# A minibinder against a DUF306 domain

## The starting interface

The target is a DUF306 domain-containing protein from Sutterellaceae, possibly represented here by a single domain.

Target sequence: MTLRRSIFAAAIAAMISTTAFAAPGAAASLAGTSWMMELPKGSSCEVPPEIQFRKDGSIAGNAGCNDFKGSWKADGDSLSVNYQPTTDRRCAKAFLEPEAAFTTALKGVKTVKKDGKGLLLINAEGKTLLRIVPSVAGACD

The starting design is a helical minibinder of 70 residues: SDEEFFAQLERLGDYGQFLRERYEKQKSRYEAAIASGKLSPERRRALERKFPRSQARLRKRPEEALAEMA

The two are predicted to dock like this:
């Protein structure tokens, strides 16, 4: 006489591998986005340095005077940028001063931190080098 | 005048072309902001004051460069 128990217990294993899906860090969300250097108050109709972070790991933009290309890598909040100018223009000081600040920040950045709609570019010592904001209409504001 | 400005840019080669691109982009961003319909009256007035000053700064660049060449 064979008894068959048809009920069991498979329900217990329904628990999951809930892999907590870690949200991408602030640096990883840069892919496919464009940003510009936040300029001092009163500069609202200037054309600031701009950078595009491309999904293929490349960058392109204008650093104030010169155009550039290069690459970027991100892991969580970590960001590294390889900056390579593609032009050699001789511009007035008004373009070169923002360029120096922008390129120094790109070369020195180690981490990024969200700050409202902007991002802070932070060096290895925890110092904020620059604030960047989304490249949108209304920069002349 | 705009005629004077563009004539100066033509004399400056690559730098002149760069300044022209900056002029067009600055103007395009200003016009987009004004046309948006989203500015408060105070912000619109402030922007209408700031834009001519920004243009004046840009217009000095070819004058400075040409004076340096002389």
């Amino acid at each position: 006489m064979t008894l068959r128990r048809s009920i069991f217990a498979a329900a217990i294993a329904a628990m999951i591998s809930t892999t907590a899906f870690a949200a991408p860090g602030a640096a990883a969300s840069l892919a496919g986005t464009s940003w510009m250097m936040e300029l001092p108050k009163g500069s609202s109709c200037e054309v600031p340095p701009e950078i595009q972070f491309r999904k293929d790991g490349s960058i392109a933009g204008n650093a104030g005077c010169n155009d550039f290309k290069g690459s970027w890598k991100a892991d969580g909040d970590s960001l590294s940028v390889n900056y390579q100018p593609t032009t050699d223009r001789r511009c007035a000081k008004a373009f070169l001063e923002p360029e120096a600040a922008f390129t120094t920040a790109l070369k020195g950045v180690k981490t990024v931190k969200k700050d409202g709609k902007g991002l802070l570019l932070i060096n290895a010592e925890g110092k904020t080098l620059l604030r960047i904001v989304p490249s949108v209409a209304g920069a002349c504001d | 005048s705009d005629e004077e400005f563009f004539a100066q840019l033509e004399r400056l080669g690559d730098y002149g072309q760069f300044l022209r691109e900056r002029y067009e982009k600055q103007k395009s961003r200003y016009e987009a902001a004004i046309a948006s319909g989203k500015l408060s009256p105070e912000r619109r007035r402030a922007l209408e004051r700031k834009f001519p000053r920004s243009q004046a700064r840009l217009r000095k660049r070819p004058e400075e460069a040409l004076a340096e060449m002389a």

All structures and outcomes here are computed, so every statement about binding is a prediction from a modeled interface, not a measurement.

The binder meets the target with its second and third helices. Its Tyr15, Phe18 and Leu19 cover a largely nonpolar patch around target Cys65, Cys91 and Phe95. Its Arg22 hydrogen-bonds to target Asn62 and the Gly64 backbone, while its Lys25, Arg43 and Arg57 form salt bridges with target Glu50, Asp141 and Glu46, respectively. All mutations are in the binder, and each variant is built from the best design so far.

## The target's acidic side

Against the target, the K50S/A65G form is predicted to perform far better than the starting design. Lys50 only grazes target Ser44 and Asp141, whereas Ser50 rests against Asp141. Position 65 makes no lasting contact in either form. The binder shifts, bringing its Tyr15 and Glu68 against target Ala92 and letting Glu68 hydrogen-bond to the target's Lys93 backbone. Smaller side chains may allow a closer fit, though neither mutation can be credited alone. Both are carried forward.

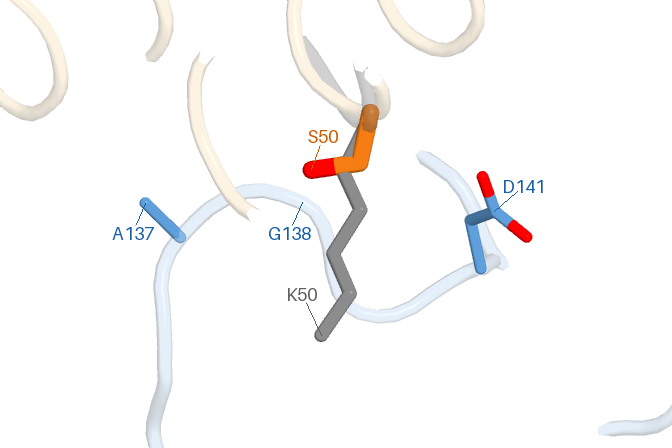
K50S near target Ala137, Gly138 and Asp141, with the old binder laid onto the new pose; close-ups show the old side chain in gray, the new in orange and target residues in blue. Only one of the repeated predictions is pictured each time, with dashes for its possible hydrogen bonds; the text follows the consensus of the predictions, so the two can differ.

Next, E21Q/R57N versus the best design so far: the variant is predicted to bind more weakly. Gln21 gives up Glu21's salt bridge to target Arg89. Arg57 pairs with target Glu46, lies against Cys140 and hydrogen-bonds to the Ser43 backbone, but the shorter, neutral Asn57 only skims Ser44 and Glu46. The lost charge pairing probably outweighs a new hydrogen bond from the binder's Met69 backbone to target Arg90.

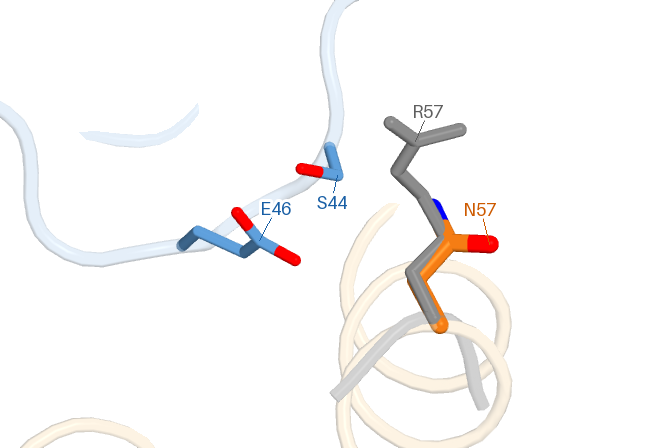
R57N beside target Ser44 and Glu46, with the old binder laid onto the new pose.

## Along both helices

Variant Y15W/R29Y behaves in the model as a severely compromised binder. Tyr15 lies over target Cys91, Ala92 and Phe95, and Arg29 pairs with target Glu50. The variant cannot be placed reliably, so its contacts are unknown. Tryptophan may be too bulky for that patch, and tyrosine cannot replace arginine's charge.

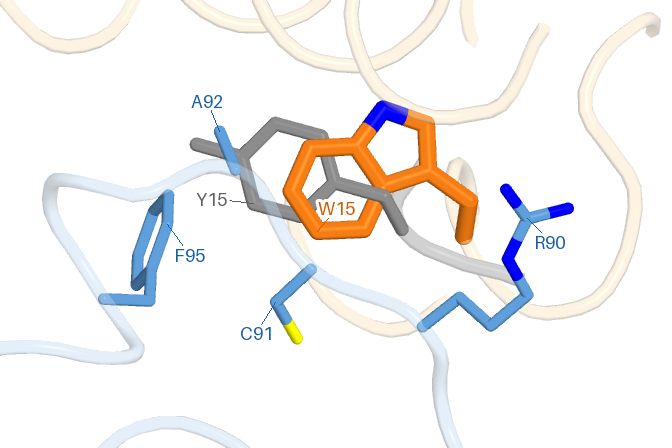
Y15W beside target Arg90, Cys91, Ala92 and Phe95.

The Q26K/R29W form is predicted to perform worse than the best design so far. Lys26 touches target Glu46 but loses Gln26's hydrogen bond to its backbone. Trp29 leans on target Ala137 in place of Arg29's salt bridge to Glu50. Simple packing appears to be a poor exchange for these polar links.

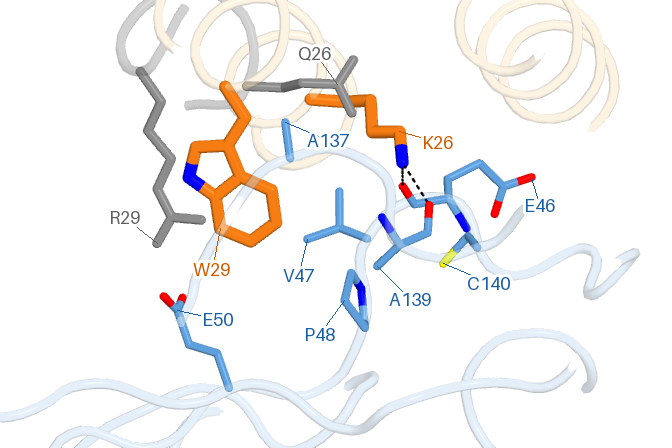
Q26K and R29W among target Glu46, Val47, Pro48, Glu50, Ala137 and Cys140.

For R61L/E68D, the prediction is much weaker binding. Arg61 reaches target Ser44 and Phe95, pairs with Glu46 and hydrogen-bonds to the Ser43 backbone; Leu61 keeps only the Phe95 contact. Asp68 retains Glu68's charge but, being one carbon shorter, hardly reaches target Ala92 and Lys93 and loses the backbone hydrogen bond. Both positions seem to need a long side chain with a polar tip.

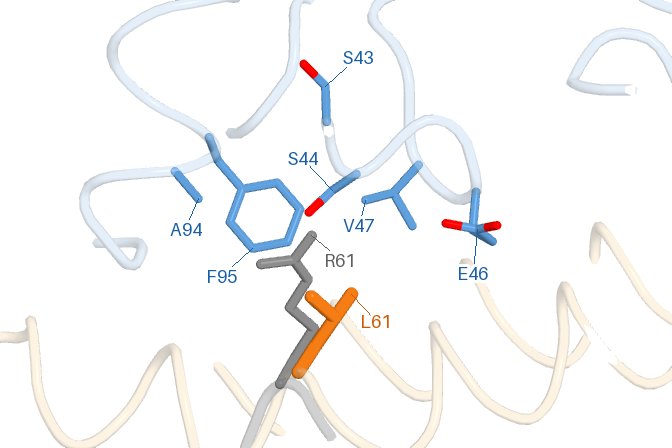
R61L among target Ser43, Ser44, Glu46, Val47, Ala94 and Phe95.

Variant Y15M/S54H is modeled as a badly impaired binder. A flexible chain replaces the ring lying over target Cys91, Ala92 and Phe95, and a ring replaces Ser54, which just brushes target Glu46, Gly138 and Cys140. No dependable binding mode emerges. Lost aromatic packing or crowding at position 54 could be responsible.

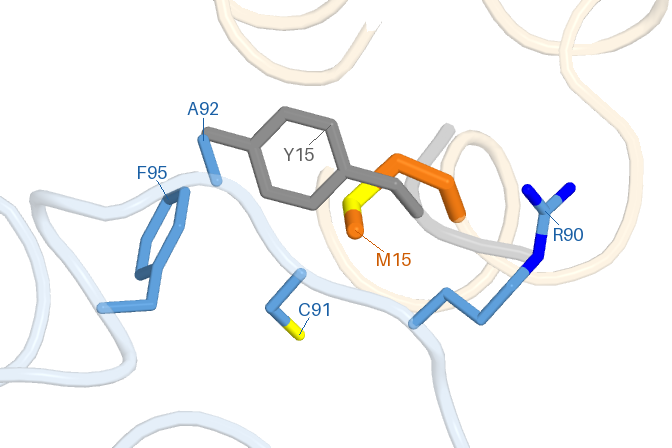
Y15M beside target Arg90, Cys91, Ala92 and Phe95.

In the prediction, the L19I/R53M form falls below the best design so far. Ile19 touches target Phe95 just as Leu19 does, while neutral Met53 loses Arg53's salt bridge to target Asp141. The binder shifts and gains contacts around target Ser44, Cys45 and Val47, but loses its Tyr15, Gln26 and Leu47 contacts with target Ala92, Glu46 and Ala137, respectively. The missing salt bridge is a plausible cause, though it is not isolated.

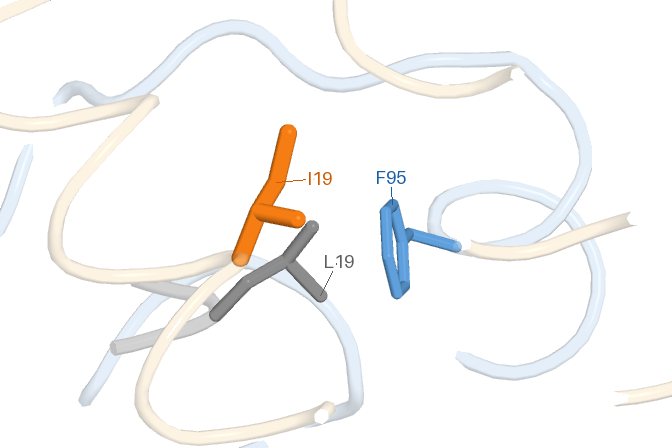
L19I beside target Phe95.

## The edges of the interface

With L47A/E64S, binding is expected to be far weaker. Leu47 rests on target Ala137, which the small Ala47 scarcely reaches. Ser64 loses Glu64's glancing contact with target Ala92 and Ala94, although binder Glu68 gains a hydrogen bond to the Ala94 backbone. Reduced nonpolar packing may contribute, but the contacts hardly explain so large a drop.

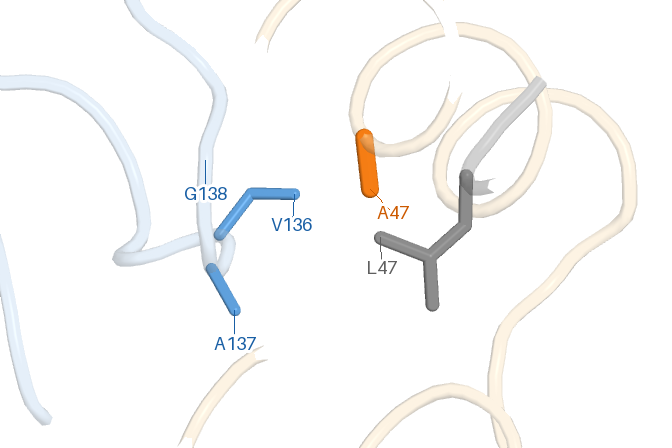
L47A near target Val136, Ala137 and Gly138.

Variant D14H/E68I comes out as a greatly compromised binder in the model. Asp14 has only marginal contact with target Arg89, while Glu68 lies against target Ala92 and hydrogen-bonds to the Lys93 backbone. The variant's placement is too uncertain to interpret, but isoleucine's side chain cannot make that bond, which Asp68 also lacks.

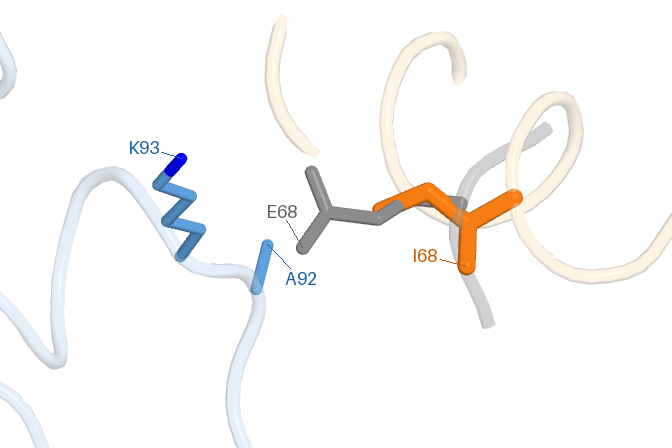
E68I near target Ala92 and Lys93, with the variant laid onto the earlier design's pose.

Against the target, the K27R/E63R form is predicted to perform about on a par with the best design so far. Neither position holds a contact with the target before or after, which probably explains why even a charge reversal is tolerated. The mutations are not carried forward.

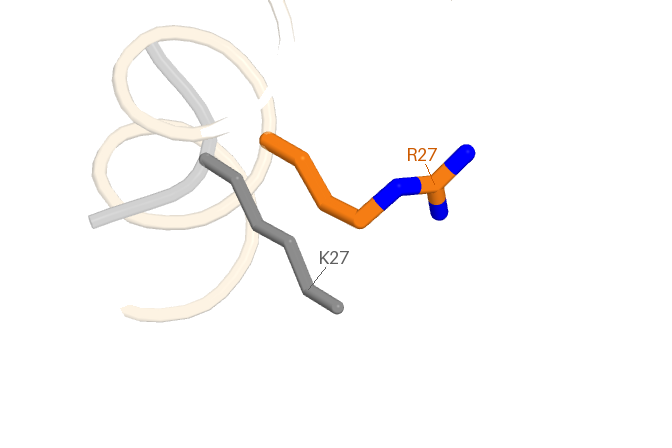
K27R, with no target residue close enough to be drawn.

For R57L/E64K, the computed binding is far weaker. Leucine can supply neither Arg57's salt bridge to target Glu46 nor its hydrogen bond to the Ser43 backbone. Lys64 reverses a charge at the fringe of target Ala92 and Ala94. The model finds no reliable placement, but as with Asn57, losing the positive partner for Glu46 is a likely cost.

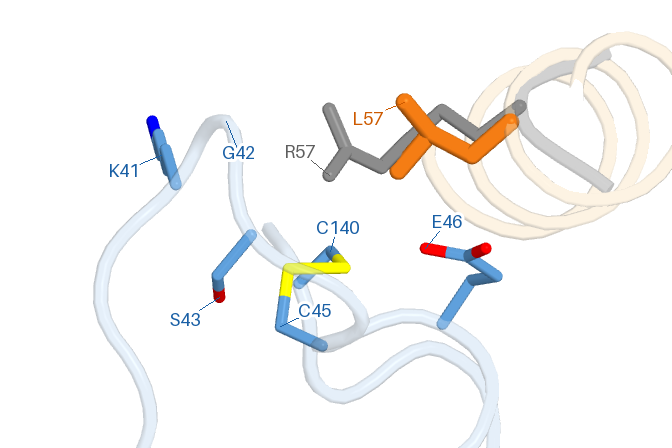
R57L near target Gly42, Ser43, Cys45, Glu46 and Cys140, with the variant laid onto the earlier design's pose.

## Around target Ala92

Variant Y15H/R53M behaves as a poorer binder in the prediction. The smaller, more polar His15 leaves Tyr15's place over target Cys91, Ala92 and Phe95 and only grazes Arg89 and Arg90. Met53 again loses the link to target Asp141. As the binder shifts, its Asp14 pairs with target Arg89, but its Arg29 separates from target Glu50. Both R53M variants move in this way toward target Cys45 and Val47, suggesting that Arg53 helps hold the orientation.

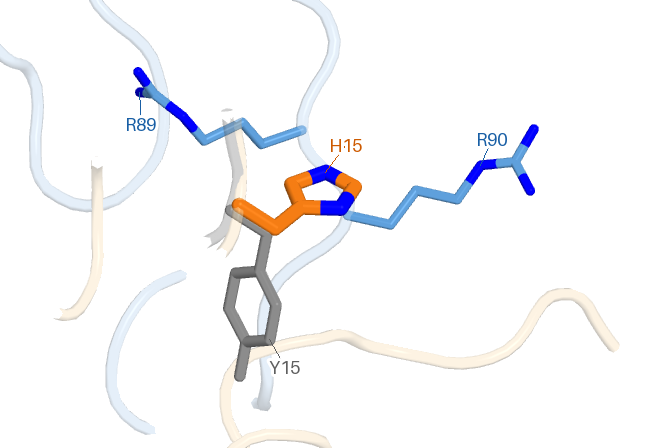
Y15H near target Arg89 and Arg90, with the old binder laid onto the new pose.

The E64D/M69I form is modeled as performing worse than the best design so far. Asp64, like Glu64, stays at the margin of target Ala92. Met69 stretches across target Arg90, Cys91 and Ala92, whereas the shorter, branched Ile69 just brushes Arg90. The binder shifts toward target Cys45 and Val47 and loses contacts elsewhere with Ala92, Glu46 and Ala137. Methionine's reach and flexibility probably suit this stretch of loop.

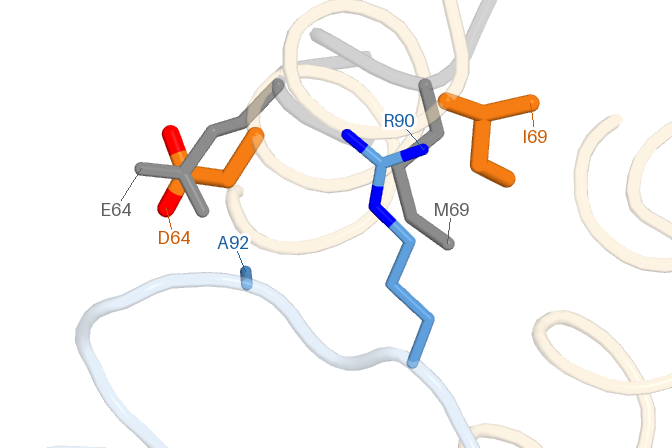
M69I and E64D near target Arg90 and Ala92, with the old binder laid onto the new pose.

## Around target Val47 and Glu50

With R22H/R53Y, the variant is predicted to bind much more weakly. Arg22 lies along target Val47, hydrogen-bonds to Asn62 and pairs with Glu50, while Arg53 pairs with target Asp141. No trustworthy complex is obtained. Rigid, largely uncharged rings probably substitute poorly for long, positive side chains facing these acids.

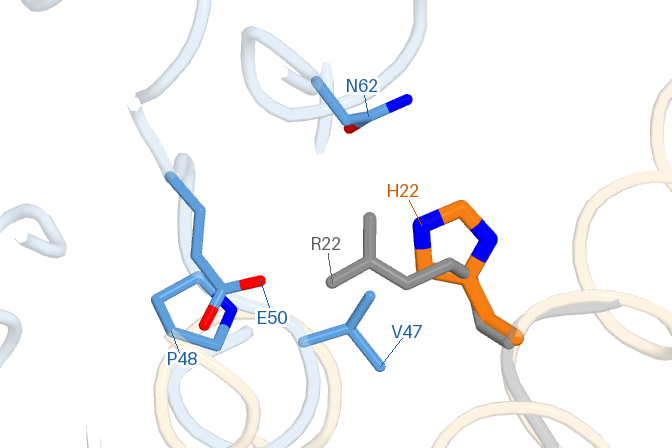
R22H near target Val47, Pro48, Glu50 and Asn62, with the variant laid onto the earlier design's pose.

Variant R22K/Q26N behaves in the model as an improved binder. Lys22 stays against target Val47 but gives up Arg22's links to Glu50 and Asn62. The shorter Asn26 preserves the hydrogen bond to the target's Glu46 backbone. Binder Arg57 gains contact with target Gly42, while binder Ser50 packs less against target Asp141. These changes do not readily explain the gain, although the charge at 22 and the amide at 26 both survive. Both mutations are carried forward.

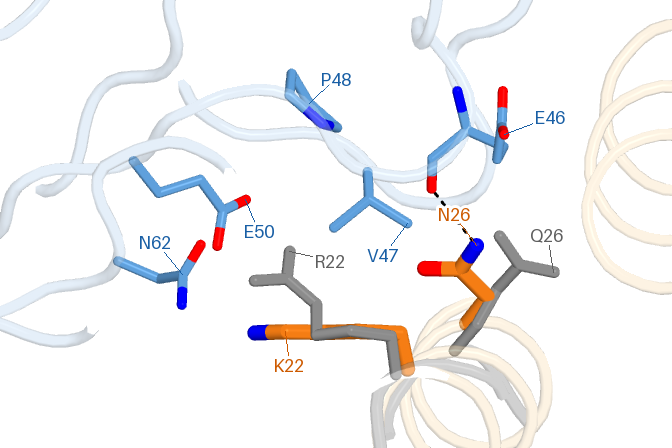
R22K and Q26N among target Glu46, Val47, Pro48, Glu50 and Asn62.

The K25R/L58F form is predicted to perform far worse than the new best design. Arg25 keeps the salt bridge to target Glu50 and adds contact with Val47, and Phe58 touches target Glu46 as Leu58 does. Binder Lys22 gains hydrogen bonds, but Asn26 loses its bond to the target's Glu46 backbone, and Arg57 loses its hold on target Gly42 and Ser43. The extra bulk may disturb the fit along this loop.

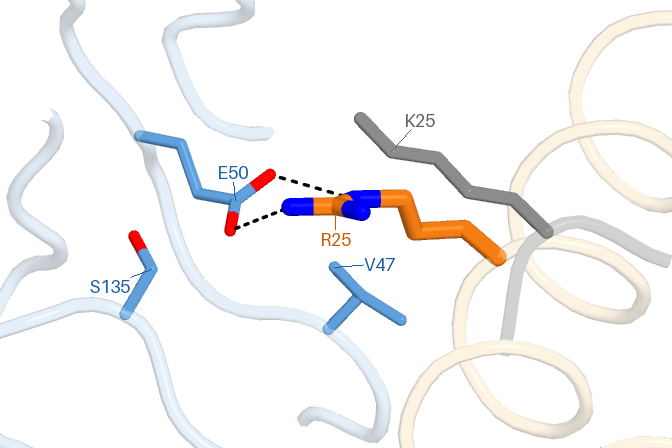
K25R near target Val47, Glu50 and Ser135.

## Target Phe95 and Asp141

For P62L/E63Q, the prediction is tighter binding than the best design so far. Pro62 makes no sustained contact, whereas Leu62 sets a nonpolar side chain against target Phe95. Position 63 stays clear of the target. Binder Lys22 now also touches Phe95 and hydrogen-bonds to target Asn62 and the Gly64 backbone, while binder Tyr15 and Leu19 withdraw from Phe95, and Tyr15 from Ala92. Leucine is the likelier contributor, through packing and perhaps a more regular helix, but it is not tested alone. Both mutations are carried forward.

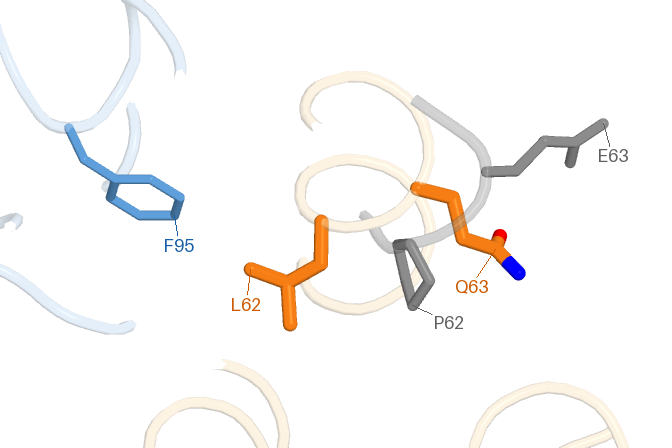
P62L and E63Q with target Phe95, with the old binder laid onto the new pose.

Variant R45A/S50K is modeled as a compromised binder relative to that design. Position 45 has no persistent target contact either way. Ser50 now hydrogen-bonds to target Asp141, while Lys50 lies against it without a salt bridge, despite their opposite charges. Together with K50S/A65G, this suggests that a small hydroxyl suits the site, though both comparisons include a second mutation.

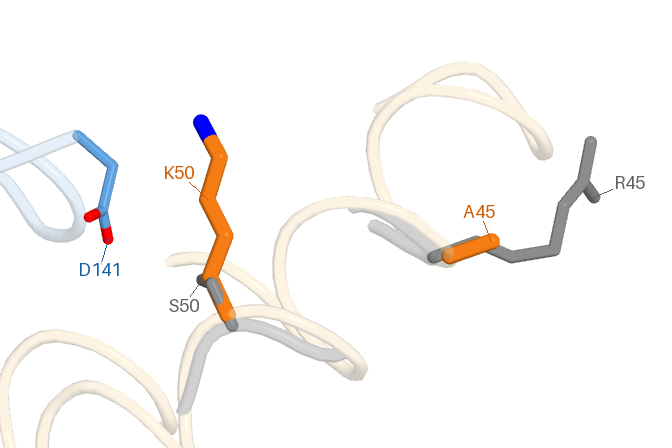
S50K and R45A with target Asp141.

## What the target wants

The best design overall carries R22K, Q26N, K50S, P62L, E63Q and A65G. It is predicted to bind far better than the start, with a confidently modeled interface.

Final sequence: SDEEFFAQLERLGDYGQFLREKYEKNKSRYEAAIASGKLSPERRRALERSFPRSQARLRKRLQEGLAEMA

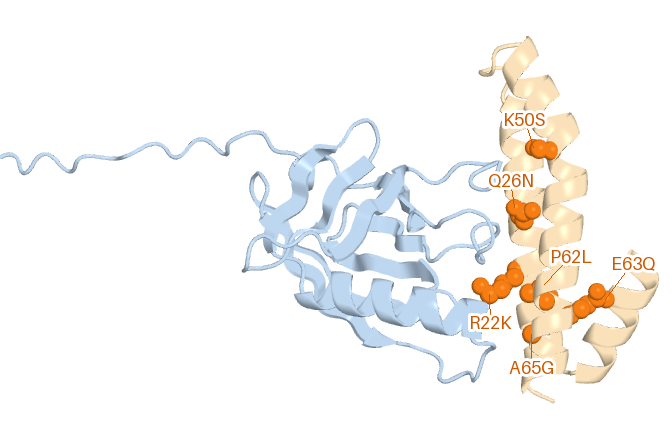
The whole final complex, with the target in pale blue, the binder in pale orange and side chains that differ from the start as orange spheres.

The predictions favor long, positive binder side chains facing the target's acids: Arg57 and Arg61 at Glu46, and Lys25 and Arg29 at Glu50. Target Asp141 takes hydrogen bonds from binder Ser50 and Tyr30. Binder Lys22 spans target Val47 and Phe95 while bonding to Asn62 and Gly64, and binder Glu68 has the length to reach the target's Lys93 backbone.

They also favor well-fitted nonpolar side chains on the binder: Phe18 over target Cys65, Arg89 and Cys91, Leu47 at target Ala137, Leu58 at target Glu46 and Val47, Leu62 at target Phe95, and Met69 along target Arg90 to Ala92. Binder Tyr15, Arg53 and Glu64, and an amide at 26, are not prominent in the final interface, yet every variant removing one is predicted to be worse.

Because the mutations come in pairs, individual preferences remain inferences. On that basis, the predictions argue against neutralizing the arginines that face acids, shortening Leu47, Glu68 or Met69, and adding bulk at binder positions 25, 50, 54 or 58.